# Fitting an antibody to a helical patch on a DUF2087 protein

A glutamate, with its negative charge at the end of a flexible stalk, sat on a helix of our target, a DUF2087 domain-containing protein from Micrococcales. The binder was an antibody Fv, and each round tried replacements on the best version so far, called the working design. The structures and effects on binding described here were all computed, so they are plausible guesses rather than measurements.

Target sequence: MAPSDPGGLHWRRVLATLGNSHARTAYAQILLGAGLPELLPGVKEQQRSRALAALLASGLVEQRTPGGLVASETVFRELLAQQPRQPQTGPDRFLRLGRIVNYPANRAERRRLLERIAGEIAAPGEQLTEQQVNERLLDYADDVVLLRRYLVDFGLLQRTRSGSSYCLPPD

Starting design: VH: EVQLVQSGAEVKKPGASVKVSCKASGYTFTNSDMHWVRQAPGQGLEWMGRIDPDDGNTNYAQKFQGRVTMTRDTSISTAYMELSRLRSDDTAVYYCARFFGRYWGQGTLVTVSS VL: QSVLTQPPSVSEAPRQRVTISCSGSSSNFGYYLVHWYQQLPGKAPKLLIYYNFFRAAGVSDRFSGSKSGTSASLAISGLQSEDEADYYCAADDFILFTSVFGGGTKLTVL

Here is the predicted structure of the unmutated complex.
Amino acid sequence: MAPSDPGGLHWRRVLATLGNSHARTAYAQILLGAGLPELLPGVKEQQRSRALAALLASGLVEQRTPGGLVASETVFRELLAQQPRQPQTGPDRFLRLGRIVNYPANRAERRRLLERIAGEIAAPGEQLTEQQVNERLLDYADDVVLLRRYLVDFGLLQRTRSGSSYCLPPD
Amino acid sequence: EVQLVQSGAEVKKPGASVKVSCKASGYTFTNSDMHWVRQAPGQGLEWMGRIDPDDGNTNYAQKFQGRVTMTRDTSISTAYMELSRLRSDDTAVYYCARFFGRYWGQGTLVTVSS
Amino acid sequence: QSVLTQPPSVSEAPRQRVTISCSGSSSNFGYYLVHWYQQLPGKAPKLLIYYNFFRAAGVSDRFSGSKSGTSASLAISGLQSEDEADYYCAADDFILFTSVFGGGTKLTVL
């Protein structure tokens, strides 16, 4: 039995089972301690039988004793272990809900993050006061002075000679 | 008491069709699937298909797809199985059954001989 | 198309225990539910065990079912001469609404 099969069809069967309203209701009843005679009162025998069959076949429900039903304590943990998280790439890995969590130590990665931010806060040709720049940078960081300084130091935002306005560099 | 009473034995020639009936009593006919299972002489049980009597929906074993038709008449609580293009190896006892219940019909012998 | 394999025959002495196996060839067998039937000569089959391990009403507690991996088993304890019969497993695919029977096992009580 190769582990190369464990993630795809099995988790789909769990989701398909819980997508059925009778199976989902029966699962909740079993979680609360119901036995077989108490499942899905008033539901047709075929539909009750199919709901229980789906719960048993998916691994959501097990027999622990003769005639006893219990919800699996491990099925969700086992499914999660089969499908490790895929790591994020690019600037998004330094952002949470659109705000910087940390600045990359690598200069090229830091530049890509800053390039994105510069392009989001200003349009080509737009002239901004320092207050306007700070207000727009608040969406990205608590320390707007540091972020603005990075943008200028990386050449991604130009400050005029008087210091009264900012713009994106030409090109 | 629950009963499933099937039609009587049939003798058919190759190429003909047979239709076996199964009359249910003692329960609500539309609450339970009806299955058809056959058994050739000296052989094991072979599932043919099922019908949901409530809506008439069917599923057939692949071996019988295209030759079997399962129907029902809810007004008389009766299920039917029709097998067409009969061959000598279709000679068997044909049962109706509530597959998850406790009840089988008495069986209907269908003999196919030239 | 699923295939269920049963031994063609088993035998055991009275008052002993016997186990009848039912093995699936499909990797999906773990997701099927297994039923067991007894068939006496000349009679229609009788349901013993459904959904792997539930006994049907009126069936003696000498009969029990179990399932693991690609195999299911019917166990009969305290064998009696009236237990001589053919025994069939069946498996249901609840997604496709199809079923298949095993080839059957003849039980002899010596």

Residues are numbered sequentially along each chain, not by an antibody scheme.

## The heavy-chain loops and their light-chain neighbours

In round 1, the predicted outcome of heavy-chain S32M/D52L with light-chain F97Y was a loss of binding. Neither this variant nor the starting design could be placed reliably on the target, so contacts could not explain the result. The start remained the working design.

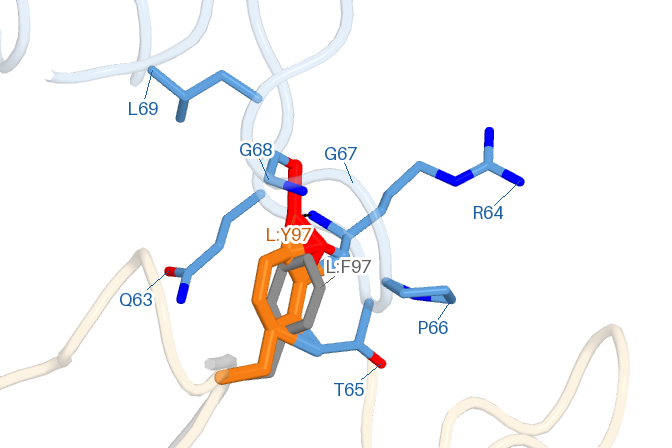
Light-chain F97Y near target Gln63 to Leu69, with the old binder laid onto the new pose, the old side chain gray, the new one orange and the target's residues blue. Here and below, any dashes link polar atoms that lie close in one sampled model; the text goes by what most predictions agree on, which may be fewer bonds.

Round 2's heavy-chain N31K, in CDR-H1, made a tighter binder in the prediction and was kept. The antibody now had a defined pose, in which Lys31 hydrogen-bonded to the backbone of target Gly42 and made a backbone-to-backbone hydrogen bond with target Glu45. Lysine's longer reach may have helped anchor the loop.

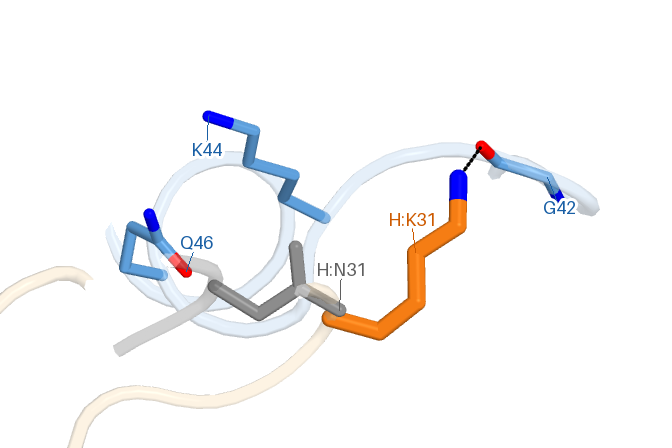
Heavy-chain N31K beside target Gly42, Lys44 and Gln46.

Round 3 changed the binder by heavy-chain F99Y, and modelled binding was enhanced. In CDR-H3, phenylalanine had rested against target Glu45 alone, whereas tyrosine also covered Gln46 and Ser49. Heavy-chain Asp33 gained a backbone hydrogen bond with target Gln46 too. A ring tipped with a hydroxyl probably suited this polar stretch of helix, and it was carried forward.

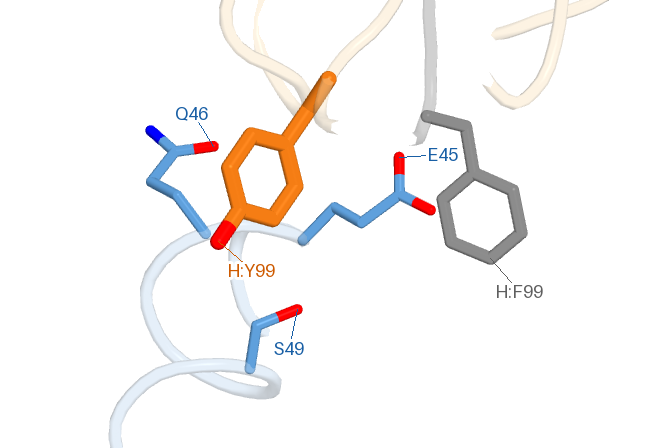
Heavy-chain F99Y with target Glu45, Gln46 and Ser49.

Carrying light-chain Y31D in round 4, the binder roughly matched the working design in predicted strength. This CDR-L1 tyrosine had hydrogen-bonded to target Arg13 and lain against Arg13 and Ala57. Aspartate swapped those contacts for a salt bridge to the same arginine, apparently an even trade. Tyrosine stayed.

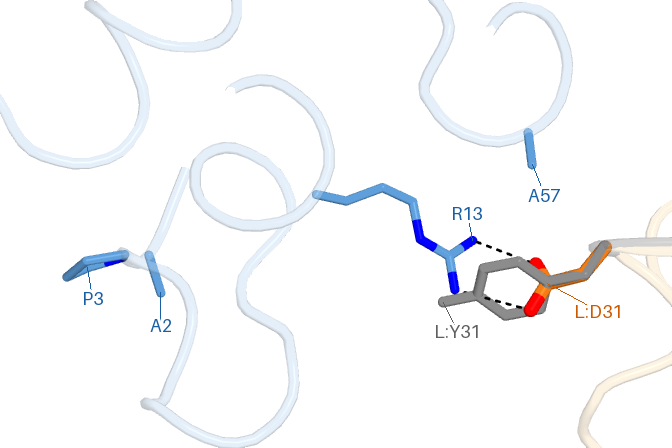
Light-chain Y31D with target Ala2, Pro3, Arg13 and Ala57.

In round 5, the computed outcome of heavy-chain R102Y was a large loss. Arg102, in CDR-H3, had formed a salt bridge with target Glu45, while tyrosine found no lasting contact. Heavy-chain Arg98 also lost its bridge to that glutamate, and heavy-chain Asp33 its hydrogen bonds to target Gln46. The replacement seemed to unsettle a whole polar network and was dropped.

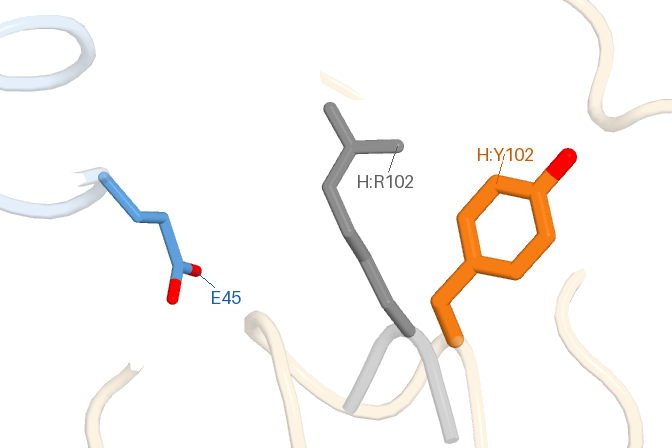
Heavy-chain R102Y and target Glu45.

Heavy-chain F100P, in round 6, gave what was expected to be a tighter binder and joined the working design. Phenylalanine had leaned on target Glu45, which proline only grazed. Light-chain Tyr51 moved its hydrogen bond from target Ser49 to Glu45, and heavy-chain Arg98 lost its salt bridge. These contacts did not readily explain the gain, though proline's constrained backbone may have held CDR-H3 in a useful shape.

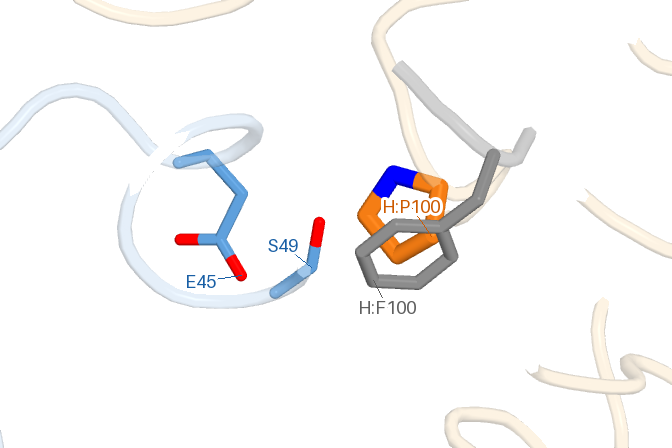
Heavy-chain F100P near target Glu45 and Ser49.

## The leucine patch and the surrounding loops

Round 7 introduced light-chain F54Y, and a severe impairment of predicted binding followed. In CDR-L2, Phe54 had nestled against target Leu36, Gly67 and Leu69. Tyrosine kept both leucines and met Gln63 instead of Gly67, but neighbouring light-chain Phe53 came away from target Leu56 and Leu69. Accommodating a hydroxyl may have shifted the loop on this greasy patch. A salt bridge gained between heavy-chain Arg102 and target Glu45 did not compensate, and phenylalanine was retained.

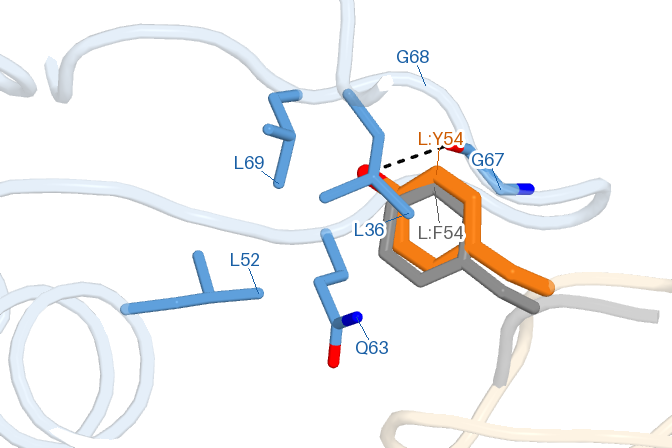
Light-chain F54Y among target Leu36, Leu52, Gln63, Gly67 and Leu69.

With heavy-chain S32Y and light-chain G30R/Y32M in round 8, the modelled interaction was stronger than the working design's. Heavy-chain Ser32 had only brushed target Glu45 and Gln46, whereas tyrosine packed against Glu45. Light-chain Gly30 had skimmed target Ala57, whereas arginine hydrogen-bonded to its backbone. Light-chain position 32 made no steady contact before or after. The longer reach of the new tyrosine and arginine plausibly helped, but no replacement was tested alone. All three were kept.

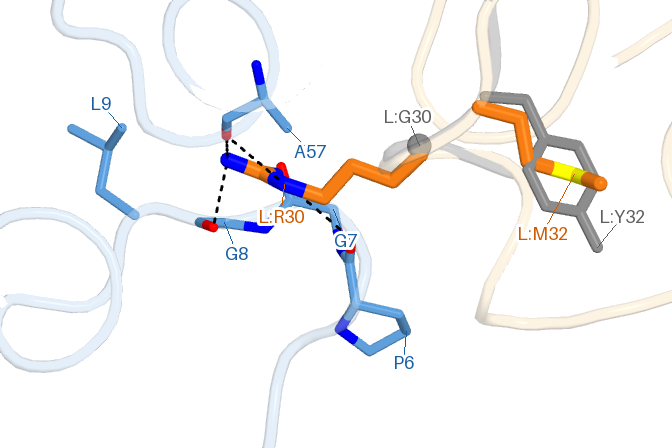
Light-chain G30R/Y32M with target Pro6 to Leu9 and Ala57.

In round 9, heavy-chain K31E/Y99L with light-chain F97V brought a large predicted loss and was discarded. Previously, heavy-chain Lys31 had bonded to the backbone of target Glu45, heavy-chain Tyr99 had lain along the helix and hydrogen-bonded to target Ser49, and light-chain Phe97 had rested on target Arg50. With a charge reversed and two rings removed, no reliable pose remained, and the blame could not be divided.

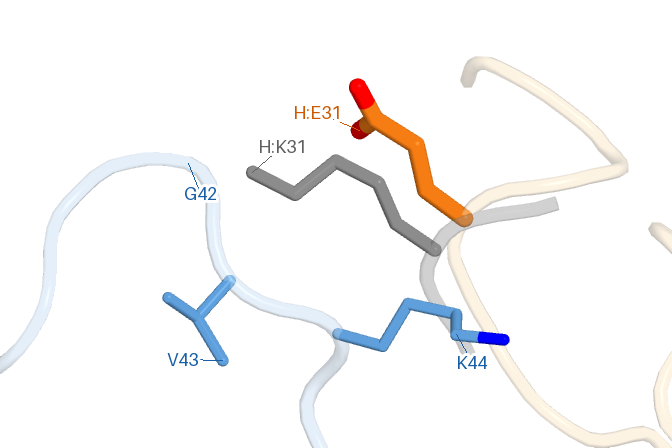
Heavy-chain K31E near target Gly42, Val43 and Lys44, with the variant laid onto the earlier design's pose.

Light-chain Y51T, in round 10, made a far looser binder by computation and was set aside. This CDR-L2 tyrosine had spanned target Leu36, Ser49 and Leu52 while hydrogen-bonding to Glu45. With threonine, the antibody's placement became uncertain. Although threonine also has a hydroxyl, it was probably too short to link the leucines to the glutamate.

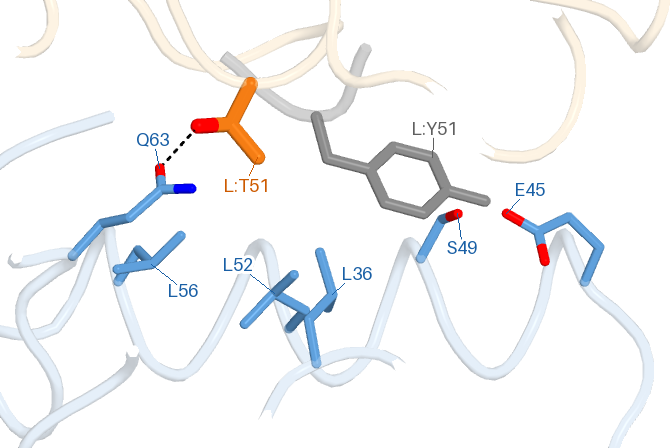
Light-chain Y51T with target Leu36, Glu45, Ser49 and Leu52.

## The rim and the light-chain aromatics

Round 11 changed the binder by heavy-chain T30G, with essentially no net effect on predicted binding. Threonine and glycine alike made only glancing contact with target Lys44, suggesting that this side chain contributed little. The working design kept threonine.

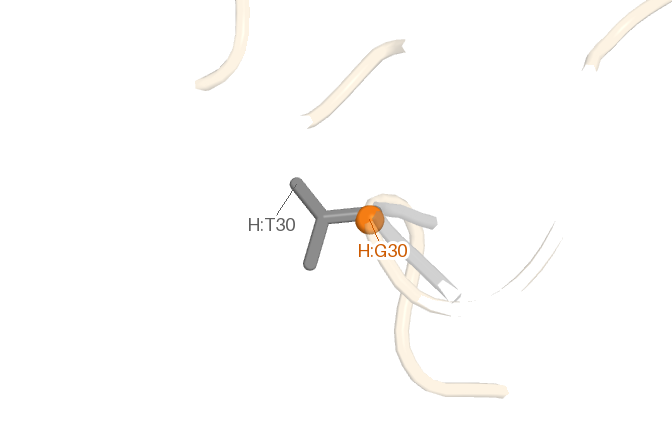
Heavy-chain T30G, with no target residue close enough to be drawn.

Carrying light-chain Y31D again in round 12, the updated binder about equalled the working design in modelled strength. A salt bridge to target Arg13 once more replaced tyrosine's hydrogen bond and packing, and this time light-chain Arg30 also settled against Arg13. Either chemistry seemed acceptable there, and the replacement was not adopted.

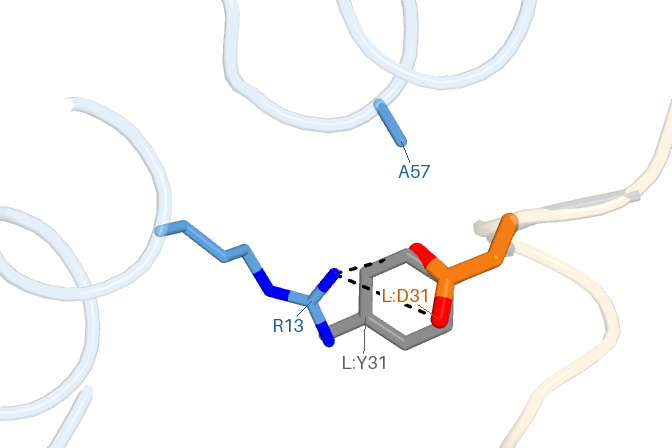
Light-chain Y31D with target Arg13 and Ala57, the old binder laid onto the new pose.

In round 13, the predicted outcome of light-chain Y50E was a steep loss. This framework tyrosine had pressed against target Leu36, which glutamate hardly reached. Light-chain Tyr51 traded packing on target Ser49 for a hydrogen bond, light-chain Phe54 picked up target Gly67, and heavy-chain Lys31 lost its backbone bond with target Glu45. A charge beside a leucine was probably a poor substitute for a ring, and tyrosine stayed.

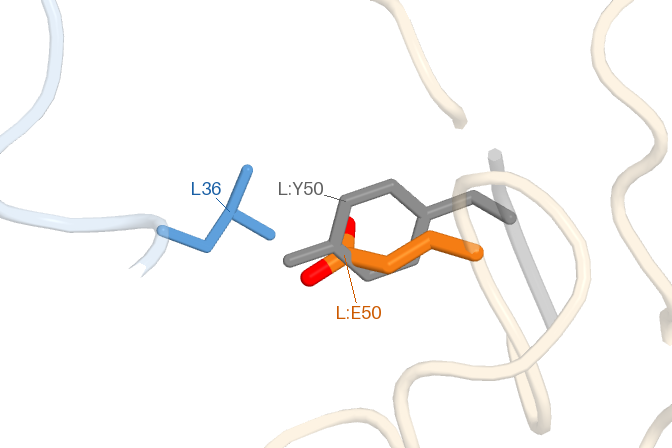
Light-chain Y50E beside target Leu36.

Round 14's light-chain S27N/F53Y/F94N produced a much looser binder in the model and was dropped. Position 27 had no steady contact either way. Phe53 had touched target Leu56, Gln63 and Leu69, but tyrosine kept only Gln63. Phe94, in CDR-L3, had covered target Ser49, Arg50 and Ala53, but asparagine kept only Arg50. Light-chain Arg30 also lost its bond to target Ala57. Reduced hydrophobic packing was a likely cause, though no single replacement was isolated.

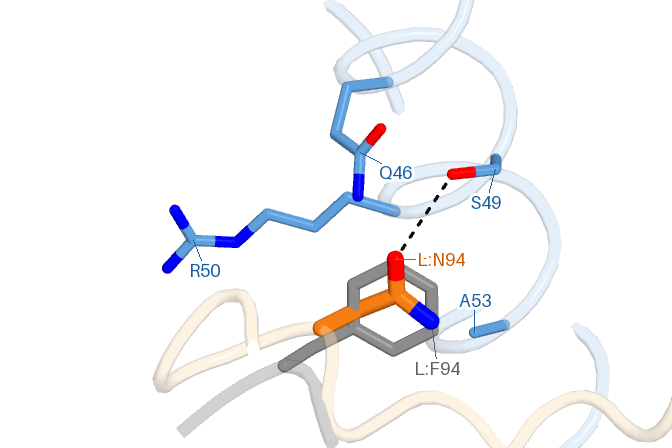
Light-chain F94N with target Gln46, Ser49, Arg50 and Ala53, the old binder laid onto the new pose.

Round 15 introduced heavy-chain T30E and light-chain Y31W/F94E, and expected binding was badly impaired. Heavy-chain Thr30 had grazed target Lys44, light-chain Tyr31 had engaged target Arg13 and Ala57, and light-chain Phe94 had covered the helix around target Ala53. The variant had no dependable pose and was rejected. Losing the Phe94 ring echoed round 14, but either other replacement could have contributed.

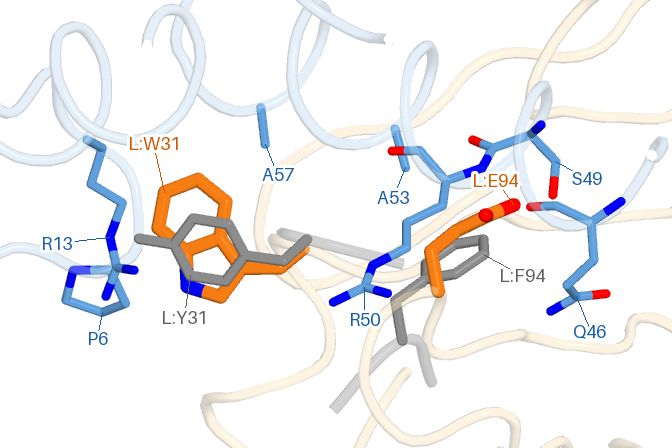
Light-chain Y31W/F94E near target Arg13, Ser49, Arg50, Ala53 and Ala57, with the variant laid onto the earlier design's pose.

## The whole interface

The best design came from round 8 and carried heavy-chain N31K/S32Y/F99Y/F100P and light-chain G30R/Y32M. Its predicted binding was far better than the start's, and its interface was modelled with confidence.

Final design: VH: EVQLVQSGAEVKKPGASVKVSCKASGYTFTKYDMHWVRQAPGQGLEWMGRIDPDDGNTNYAQKFQGRVTMTRDTSISTAYMELSRLRSDDTAVYYCARYPGRYWGQGTLVTVSS VL: QSVLTQPPSVSEAPRQRVTISCSGSSSNFRYMLVHWYQQLPGKAPKLLIYYNFFRAAGVSDRFSGSKSGTSASLAISGLQSEDEADYYCAADDFILFTSVFGGGTKLTVL

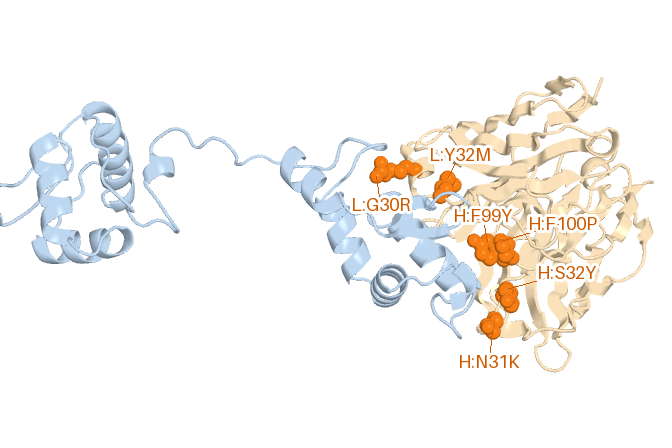
The final complex, with the target pale blue, the binder pale orange and side chains that differ from the start as orange spheres.

Around target Glu45, Gln46 and Ser49, the predictions favored heavy-chain Lys31, Tyr99 and Pro100. Heavy-chain Tyr32 and light-chain Arg30 added contacts, but were supported only as part of a group. Heavy-chain Arg102 was preferred over tyrosine, although its salt bridge did not persist. Heavy-chain Asp52 and Asp54 supplied acidic partners for target Lys44, though neither was tested alone.

Over target Leu36, Leu52, Leu56 and Leu69, the predictions favored light-chain aromatics: Tyr50, Tyr51 and Phe54, with less direct support for Phe53 and, near target Arg50, Phe94 and Phe97. Light-chain position 31 tolerated aspartate, and heavy-chain position 30 glycine. The clearest changes to avoid faced the leucines: shrinking a ring, introducing a charge, or even adding a hydroxyl to light-chain Phe54.